Side-chain swaps in a nanobody against a helix-turn-helix regulator

The target was a helix-turn-helix transcriptional regulator from Acetobacteraceae.

Target sequence: MSLATRLRTLREHATLGQAEVAAALDVSIPTVSEWESGKKKPSRHRIPALARLFGVSTDYLLSGQELRLPDRDENGEEESLVALYRAADREVKIAVMTLLRAASDKN

Starting nanobody (the binder, numbered sequentially along its chain): QVQLVESGGGLVQPGGSLRLSCAASGFISDFPLIGWYRQAPGKQRELVARFIGGDTIVYADSVKGRFTISGDNAKNTVYLQMNSLKPEDTAVYYCNAKRTNPYFPPIVYDYWGQGTQVTVSS

Backbone model:
């Protein structure tokens, strides 16, 4: 996944318009469009502001490297969750995802 | 677990003012996107005002110049000052906060308050 695609995906998932990103970064709307199409790359000094805007690390933005808690998560809960999910039967996986989706739907 | 609690709604005459508050449990300064939406009867929920990336503010065109969003990080509270209220502003007003999952971007957590009713009588 390219930087251009990550920028577009992050913007869309945050329910932001290109105009809002342009305002936050003090650039023109066409500039944001060109970043998201891959015609231009954001200048290096803008990468920290983009990362802050979307609430991601600069490493994720530049390379697609997800924020791993590479040495540990704080209490191991997320690592345990993934291991349990991977080991679960298909029916259990579906039930877990159904529950999590319902919980995130807030209404 | 994030909780958002709105207050300050009520009944007001056209031309009047109200100040809405949204108190957050914990970490409001950690939300790059926080602000206010509203939903009138029979209409879709619409953006009213929000912070983007901490310092940038966006307003809906229909409220520009009449509404002001502000924040108090010490109280973990976001405010909406509503002046020159019109019957068209009648709606349930919701506080909303969004943050990216730090482990699995681009997953976004989306938190909503219960809403506070604002009624502008004709």
């Amino acid at each position: 996944m390219s930087l251009a695609t990550r920028l577009r995906t992050l913007r869309e998932h945050a329910t932001l318009g290109q105009a809002e990103v342009a305002a936050a970064l003090d650039v023109s709307i066409p500039t944001v469009s060109e970043w998201e199409s891959g015609k231009k790359k954001p200048s290096r000094h803008r990468i920290p502001a983009l990362a802050r805007l979307f609430g991601v690390s600069t490493d994720y933005l530049l390379s697609g490297q997800e924020l791993r808690l590479p040495d540990r998560d704080e209490n191991g809960e997320e690592e345990s969750l993934v291991a349990l999910y991977r080991a679960a039967d298909r029916e259990v996986k579906i039930a877990v995802m159904t529950l999590l989706r319902a919980a995130s739907d807030k209404n | 677990q994030v909780q958002l609690v709105e207050s300050g709604g009520g009944l007001v005459q056209p031309g009047g003012s109200l100040r809405l508050s949204c108190a957050a449990s914990g970490f409001i300064s950690d939300f790059p996107l926080i602000g206010w939406y509203r939903q009138a009867p029979g209409k879709q929920r619409e953006l009213v005002a929000r912070f983007i990336g901490g310092d940038t503010i966006v307003y809906a065109d229909s409220v520009k110049g009449r509404f002001t969003i502000s924040g108090d990080n010490a109280k973990n509270t976001v405010y909406l000052q509503m002046n020159s209220l019109k019957p068209e502003d009648t709606a349930v007003y919701y506080c909303n906060a969004k943050r990216t999952n730090p482990y699995f971007p681009p997953i976004v957590y989306d938190y909503w308050g219960q809403g506070t009713q604002v009624t502008v009588s004709s």

All structures and outcomes here are predictions from modelled interfaces, not measurements.

Trial 1. Pro32Ile in CDR1 and Tyr103Arg in CDR3 were made in the starting binder, which had no reliable placement from which to assign contacts. The pair outperformed it in silico and became the template, the best design so far. Ile32 lay against target Phe54, a plausible hydrophobic anchor, while Arg103 only grazed target Glu66, Leu69 and Pro70.

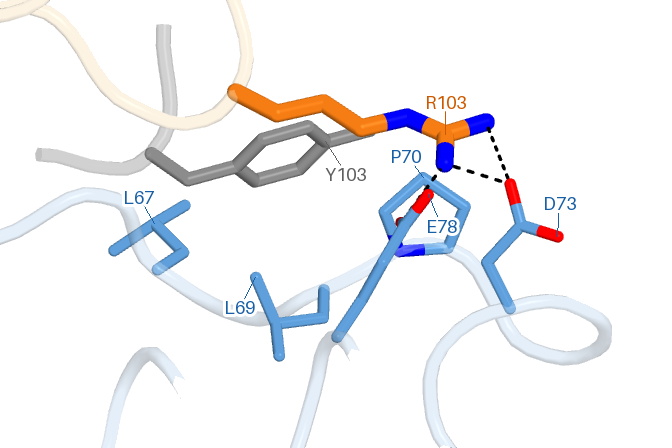
Tyr103Arg near target Leu69, Pro70 and Asp73, with the old side chain gray, the new one orange and target residues blue. Each close-up shows one of several predicted models, with close polar atoms joined by dashes; the text goes by what most predictions agree on, which may be fewer bonds.

Trial 2. Ile32Pro reversed the swap beside target Phe54, and Asp55Asn changed a CDR2 residue with no consistent partner. The modelled interface deteriorated, and the template was kept. The variant could not be placed reliably, perhaps because proline gave up the hydrophobic contact, although Asn55 may also have contributed.

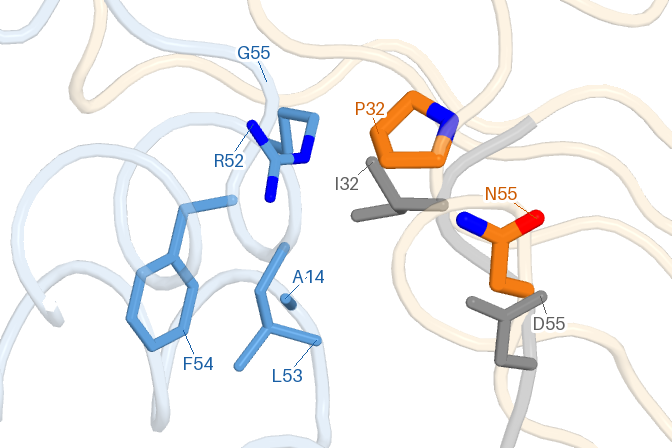
Ile32Pro and Asp55Asn, with target Ala14, Leu53 and Phe54.

Trial 3. Ile52Gln altered a CDR2 residue resting on target Leu16 and Glu20, and Ile107Tyr a CDR3 residue against target Met97. The pair was predicted to impair binding severely and was dropped. No dependable binding geometry emerged; more polar side chains may have suited one or both contacts poorly.

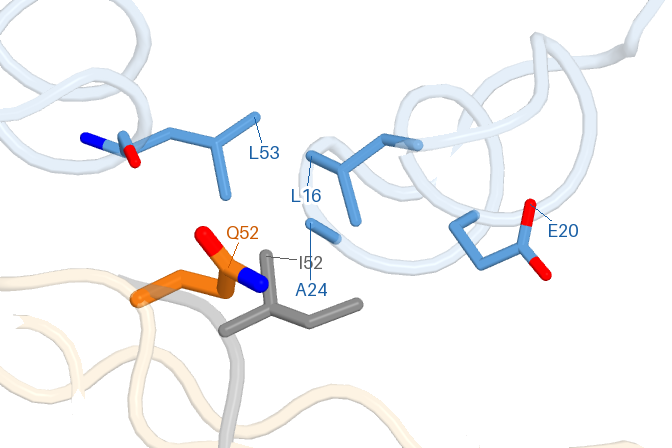
Ile52Gln, with target Leu16, Glu20 and Leu53.

Trial 4. Asn101Arg placed a positive charge at a CDR3 position that had no lasting contact with the target. It underperformed in silico and was not retained. The binder's placement became uncertain, which the contacts did not explain.

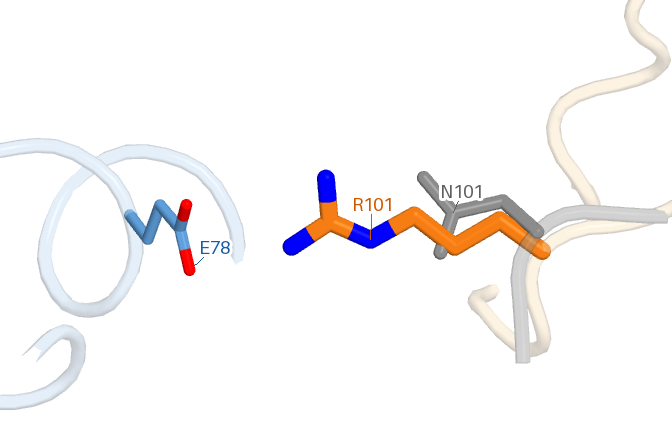
Asn101Arg overlaid on the template's pose, near target Glu78.

Trial 5. Phe104Lys and Pro105Lys changed adjacent CDR3 residues. Phe104 had touched target Val82, and Pro105 target Val56, Tyr60 and Glu66. The variant was inferior by the score, so the template stood. It lacked a reliable pose, possibly because flexible, charged lysines replaced rings at largely nonpolar contacts.

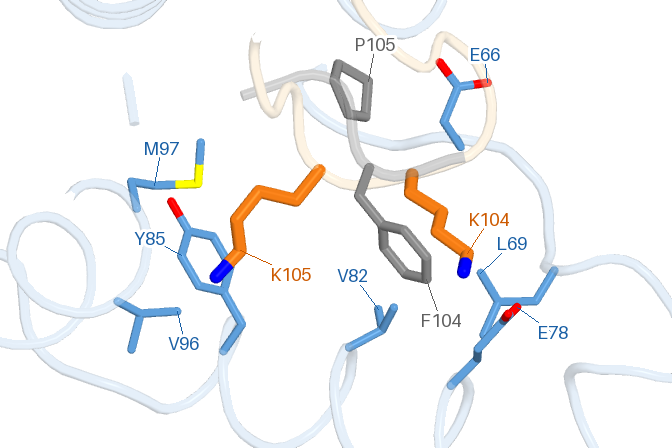
Phe104Lys and Pro105Lys overlaid on the template's pose, with target Glu66, Val82 and Tyr85.

Trial 6. Pro106Val changed a CDR3 residue whose backbone was hydrogen-bonded to target His13. This single swap was predicted to diminish binding and was discarded. The model no longer settled on a placement. Since valine can offer the same backbone carbonyl, the proline ring probably mattered for loop shape or fit.

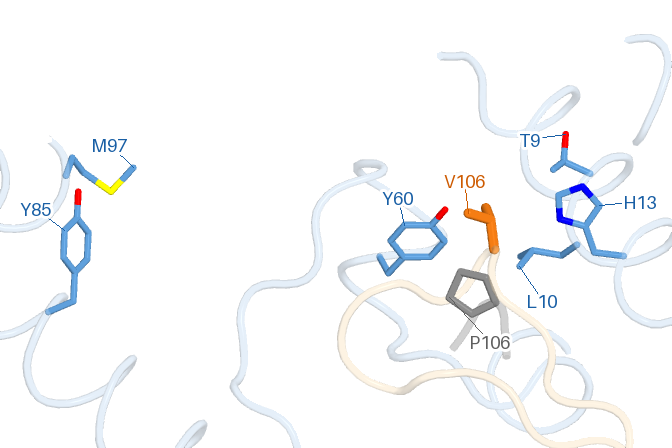
Pro106Val, with target Thr9, His13 and Tyr60.

Trial 7. Thr100Pro and Pro106His were combined in CDR3. Thr100 had hydrogen-bonded to the backbone of target Phe54 and touched target Gly55, while Pro106 bonded to target His13. The modelled interface deteriorated sharply, and neither swap was kept. No trustworthy pose remained. Proline cannot donate a hydrogen bond, and moving the rigid ring may also have reshaped the loop.

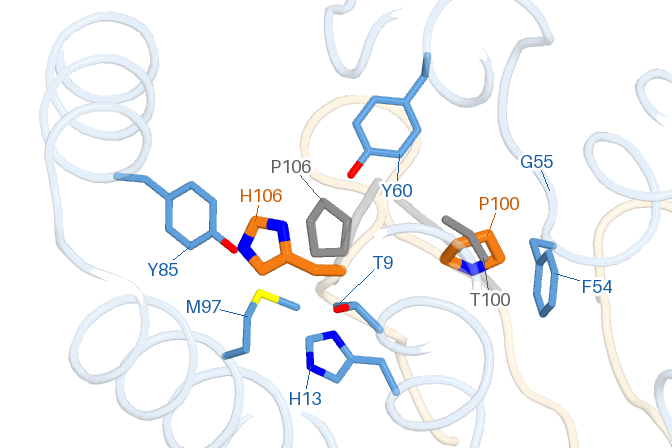
Thr100Pro and Pro106His overlaid on the template's pose, with target His13, Phe54 and Gly55.

Trial 8. Ile52Phe enlarged the side chain against target Leu16 and Glu20, and Ile107Thr shrank the one against target Met97. The pair underperformed the template in silico and was set aside. Its placement was unresolved. Crowding at position 52 or lost hydrophobic surface at 107 could have been responsible.

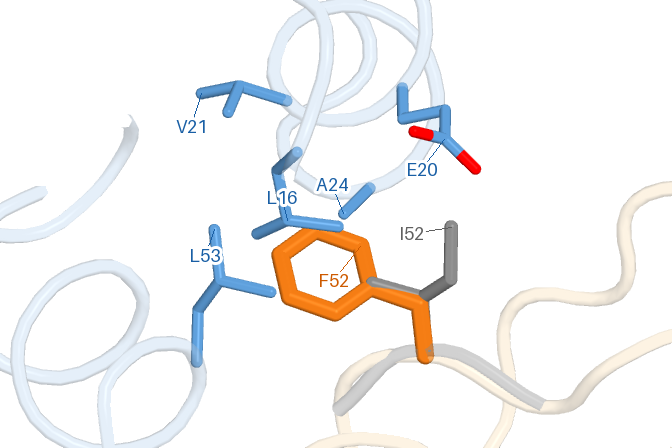
Ile52Phe overlaid on the template's pose, with target Leu16, Glu20 and Ala24.

Trial 9. Pro106Thr revisited the residue bonded to target His13, and Tyr109Trp enlarged a CDR3 residue without a regular partner. Predicted binding diminished, leaving the template unchanged. The binder moved, Thr106 kept the backbone bond, Trp109 reached target Ser104, and binder Val58 met target Glu20. These gains apparently did not offset the loss of proline or the repositioning.

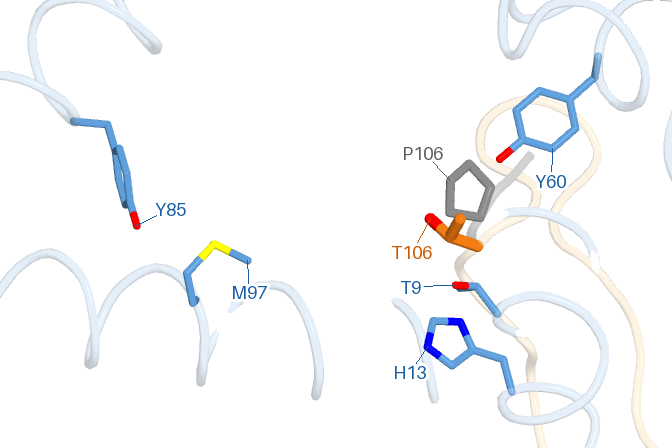
Pro106Thr, with target Thr9, His13 and Tyr60.

Trial 10. Phe104Asn replaced the aromatic ring against target Val82 with a small amide. The swap was predicted to improve binding and entered the template. Asn104 had no persistent partner, and the binder repositioned: its Thr100 hydrogen bond moved from the backbone of target Phe54 to that of Gly55, its Ile32 left target Phe54, and its Pro105 left target Val56. The contacts did not explain the gain.

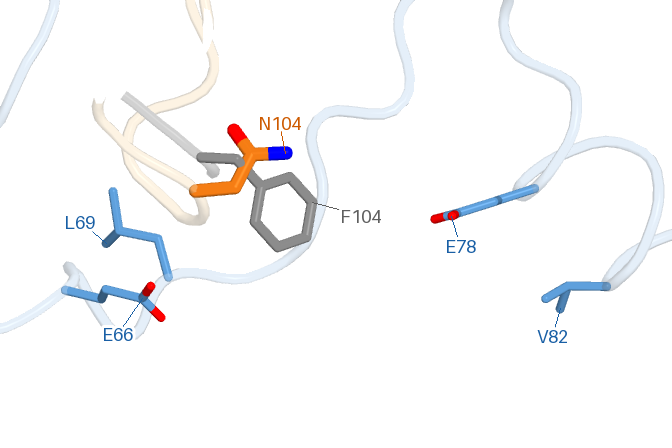
Phe104Asn, with target Glu66, Leu69 and Val82.

Trial 11. Leu33Val shortened a CDR1 residue touching target Leu16. Pro106Ile replaced a ring that now lay against target Thr9, Leu10 and His13. The variant was inferior by the score and was not adopted. Val33 only skimmed target Ala14 and Leu16, and Ile106 lost target Leu10 but kept the His13 bond. The contacts lost in trial 10 returned, so the decline may again have reflected removal of the proline.

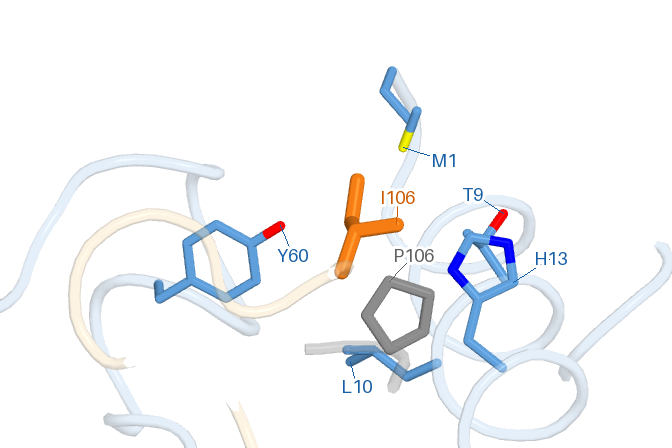
Pro106Ile, with target Thr9, Leu10 and His13.

Trial 12. Asp30Ser changed a CDR1 residue with no stable partner, and Pro102Arg a CDR3 residue touching target Leu67. The modelled interface improved, and both were carried forward. Ser30 brushed target Asn75 and Gly76, and Arg102 lay along target Val56. Binder Ile32 and Thr100 regained target Phe54, although Pro106 lost its bond to target His13. The more positive net charge may have suited this acidic region of the target.

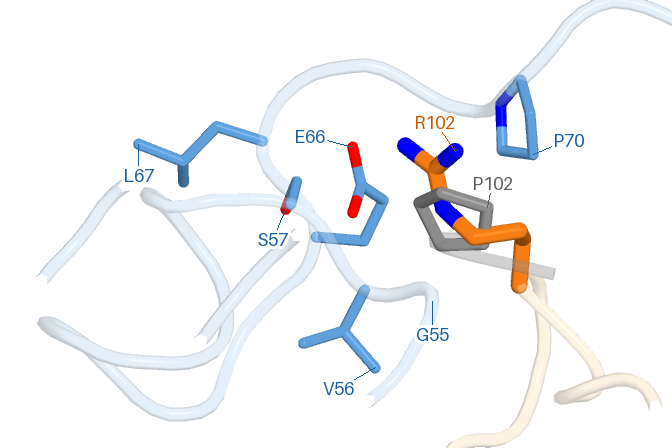
Pro102Arg, with target Val56, Glu66 and Leu67.

Trial 13. Ser30Gly removed a side chain lightly touching target Asn75 and Gly76, and Ile52Val trimmed one against target Leu16, Glu20 and Leu53. Predicted binding was essentially unchanged, and the template stayed. Gly30 had no regular contact, Val52 lost only Leu53, and binder Leu33 gained target Ala14. Valine apparently preserved the important aliphatic contact.

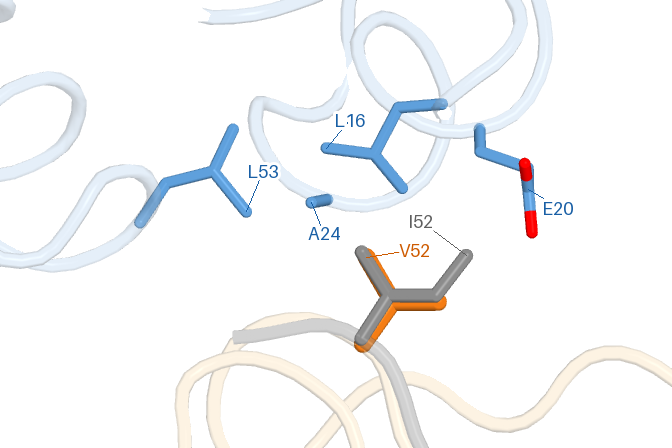
Ile52Val, with target Leu16, Glu20 and Leu53.

Trial 14. Phe27Trp and Ile32Arg were both in CDR1. Phe27 had touched target Gly76, Glu77 and Ser80 and shared a backbone hydrogen bond with target Asn75; Ile32 had covered target Phe54. The pair was far inferior by the score and was rejected. Trp27 touched Asn75 but lost that bond and Ser80, while Arg32 traded Phe54 for a hydrogen bond to the backbone of target Arg52. Added bulk, or charge at a hydrophobic contact, was the likely cost.

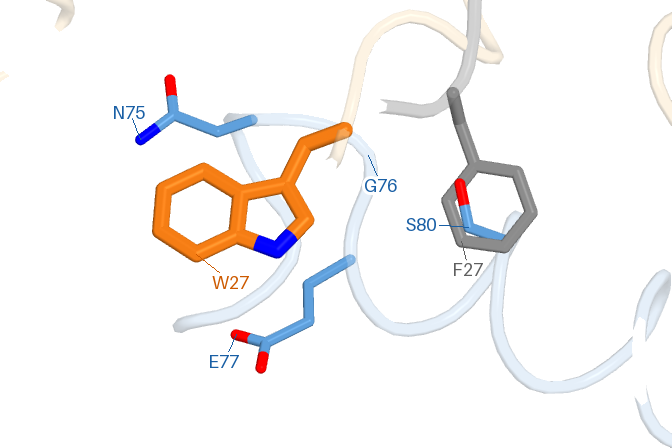
Phe27Trp with the template overlaid on the new pose, beside target Asn75, Gly76, Glu77 and Ser80.

Trial 15. Ser30Thr added a methyl group near target Asn75 and Gly76, and Pro105His replaced the ring against target Val56 and Tyr60. The variant underperformed by a wide margin in silico and was dropped. It could not be positioned with confidence. As in trial 5, losing Pro105 may have disturbed the loop, though neither trial isolated that change.

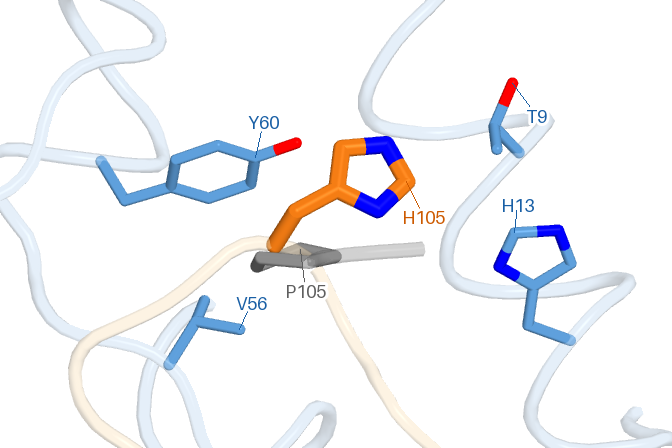
Pro105His, with target Val56 and Tyr60.

Trial 16. Leu33Val, at the contact with target Leu16, was paired with Val58Ser, at a CDR2 position grazing target Glu20. Together they were predicted to boost binding and formed the new template. Both positions kept their partners. Binder Ile32, Arg99 and Thr100 gained target Ala14, Asn75 and Val56, respectively, while binder Pro105 lost Val56 and Pro106 lost His13. Smaller side chains may have eased the fit, and the result suggested that Pro106Ile had been the liability in trial 11.

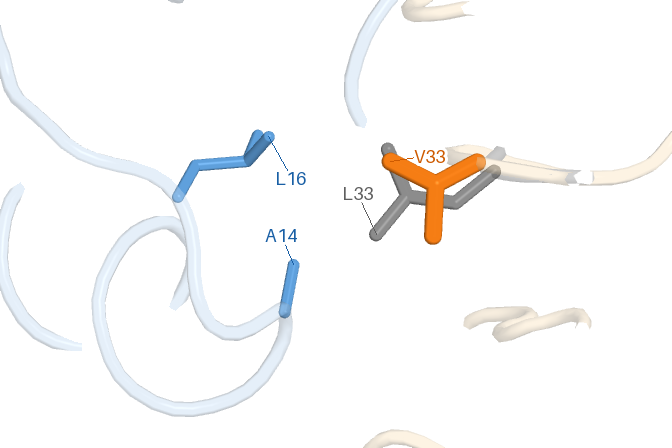
Leu33Val, with target Ala14 and Leu16.

Trial 17. Arg50Ser changed a CDR2 residue that formed a salt bridge with target Glu20 and a hydrogen bond to the backbone of target Thr15. Arg102Ser changed one that touched target Val56 and Pro70 and formed a salt bridge with target Glu66. The pair was predicted to impair binding, and both arginines stayed. The binder shifted, with Ser50 unpartnered and Ser102 only just reaching Glu66. Short, neutral serines presumably could not replace the charge pairing.

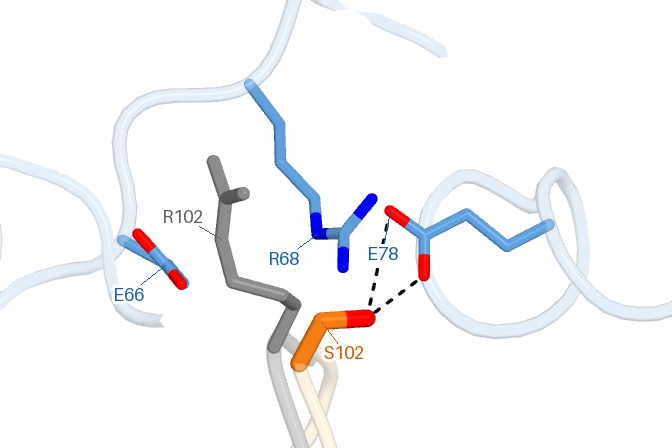
Arg102Ser with the template overlaid on the new pose, near target Glu66, Arg68 and Glu78.

Trial 18. Asn101Arg, at a position still lacking a consistent partner, was combined with Val108Ile, a CDR3 swap against target His13. The variant outperformed the template in silico and replaced it. In a shifted pose, Arg101 formed a salt bridge with target Glu74, whose backbone bond to binder Arg99 was lost, and Ile108 covered target His13 and Ala14. The contrast with trial 4 suggested that Arg101 depended on the intervening swaps or on Ile108.

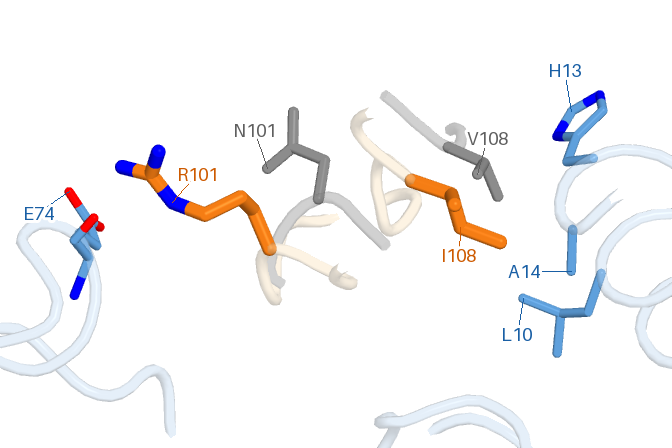
Asn101Arg and Val108Ile, with target His13, Ala14 and Glu74.

The design from trial 18 was the best overall, with a confidently modelled interface and far better predicted binding than the start. It carried Asp30Ser, Pro32Ile, Leu33Val, Val58Ser, Asn101Arg, Pro102Arg, Tyr103Arg, Phe104Asn and Val108Ile.

Final sequence: QVQLVESGGGLVQPGGSLRLSCAASGFISSFIVIGWYRQAPGKQRELVARFIGGDTISYADSVKGRFTISGDNAKNTVYLQMNSLKPEDTAVYYCNAKRTRRRNPPIIYDYWGQGTQVTVSS

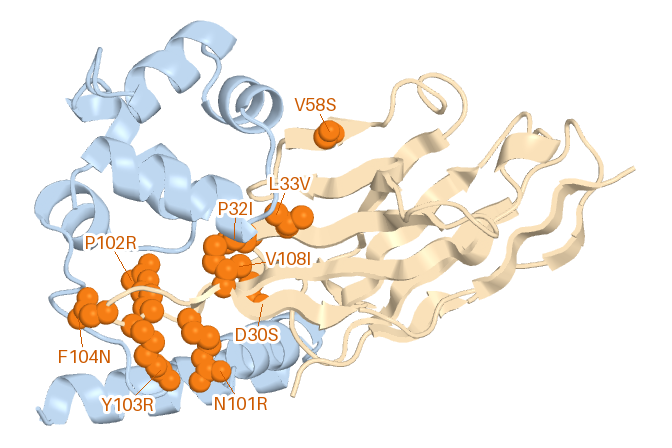
The final complex, with the target pale blue, the binder pale orange and side chains that differ from the start as orange spheres.

The predictions favored aliphatic side chains against the target's nonpolar patches: binder Ile32 on Phe54, isoleucine or valine at 52 on Leu16, and Ile108 on His13 and Ala14. Binder Phe27 supplied an aromatic contact with target Ser80 and Ala83. Around the target's glutamates they favored arginines, with binder Arg50 paired to Glu20, Arg101 paired to Glu74, and Arg102 lying along Val56 and Glu66. Small polar residues provided hydrogen bonds, from binder Ser58 to target Glu20, and from binder Thr100 and Asn104 to the backbones of target Phe54 and Glu66.

The predictions also favored keeping binder Pro105 and Pro106, the latter finally resting on target Val56 and Tyr60; every variant that replaced either fared worse. They disfavored variants with proline or arginine at binder position 32, glutamine or phenylalanine at 52, tryptophan at 27, proline at 100, or serines at 50 and 102. Most swaps came in pairs, so these preferences were largely inferred, and only Phe104Asn improved the modelled interface as a single change.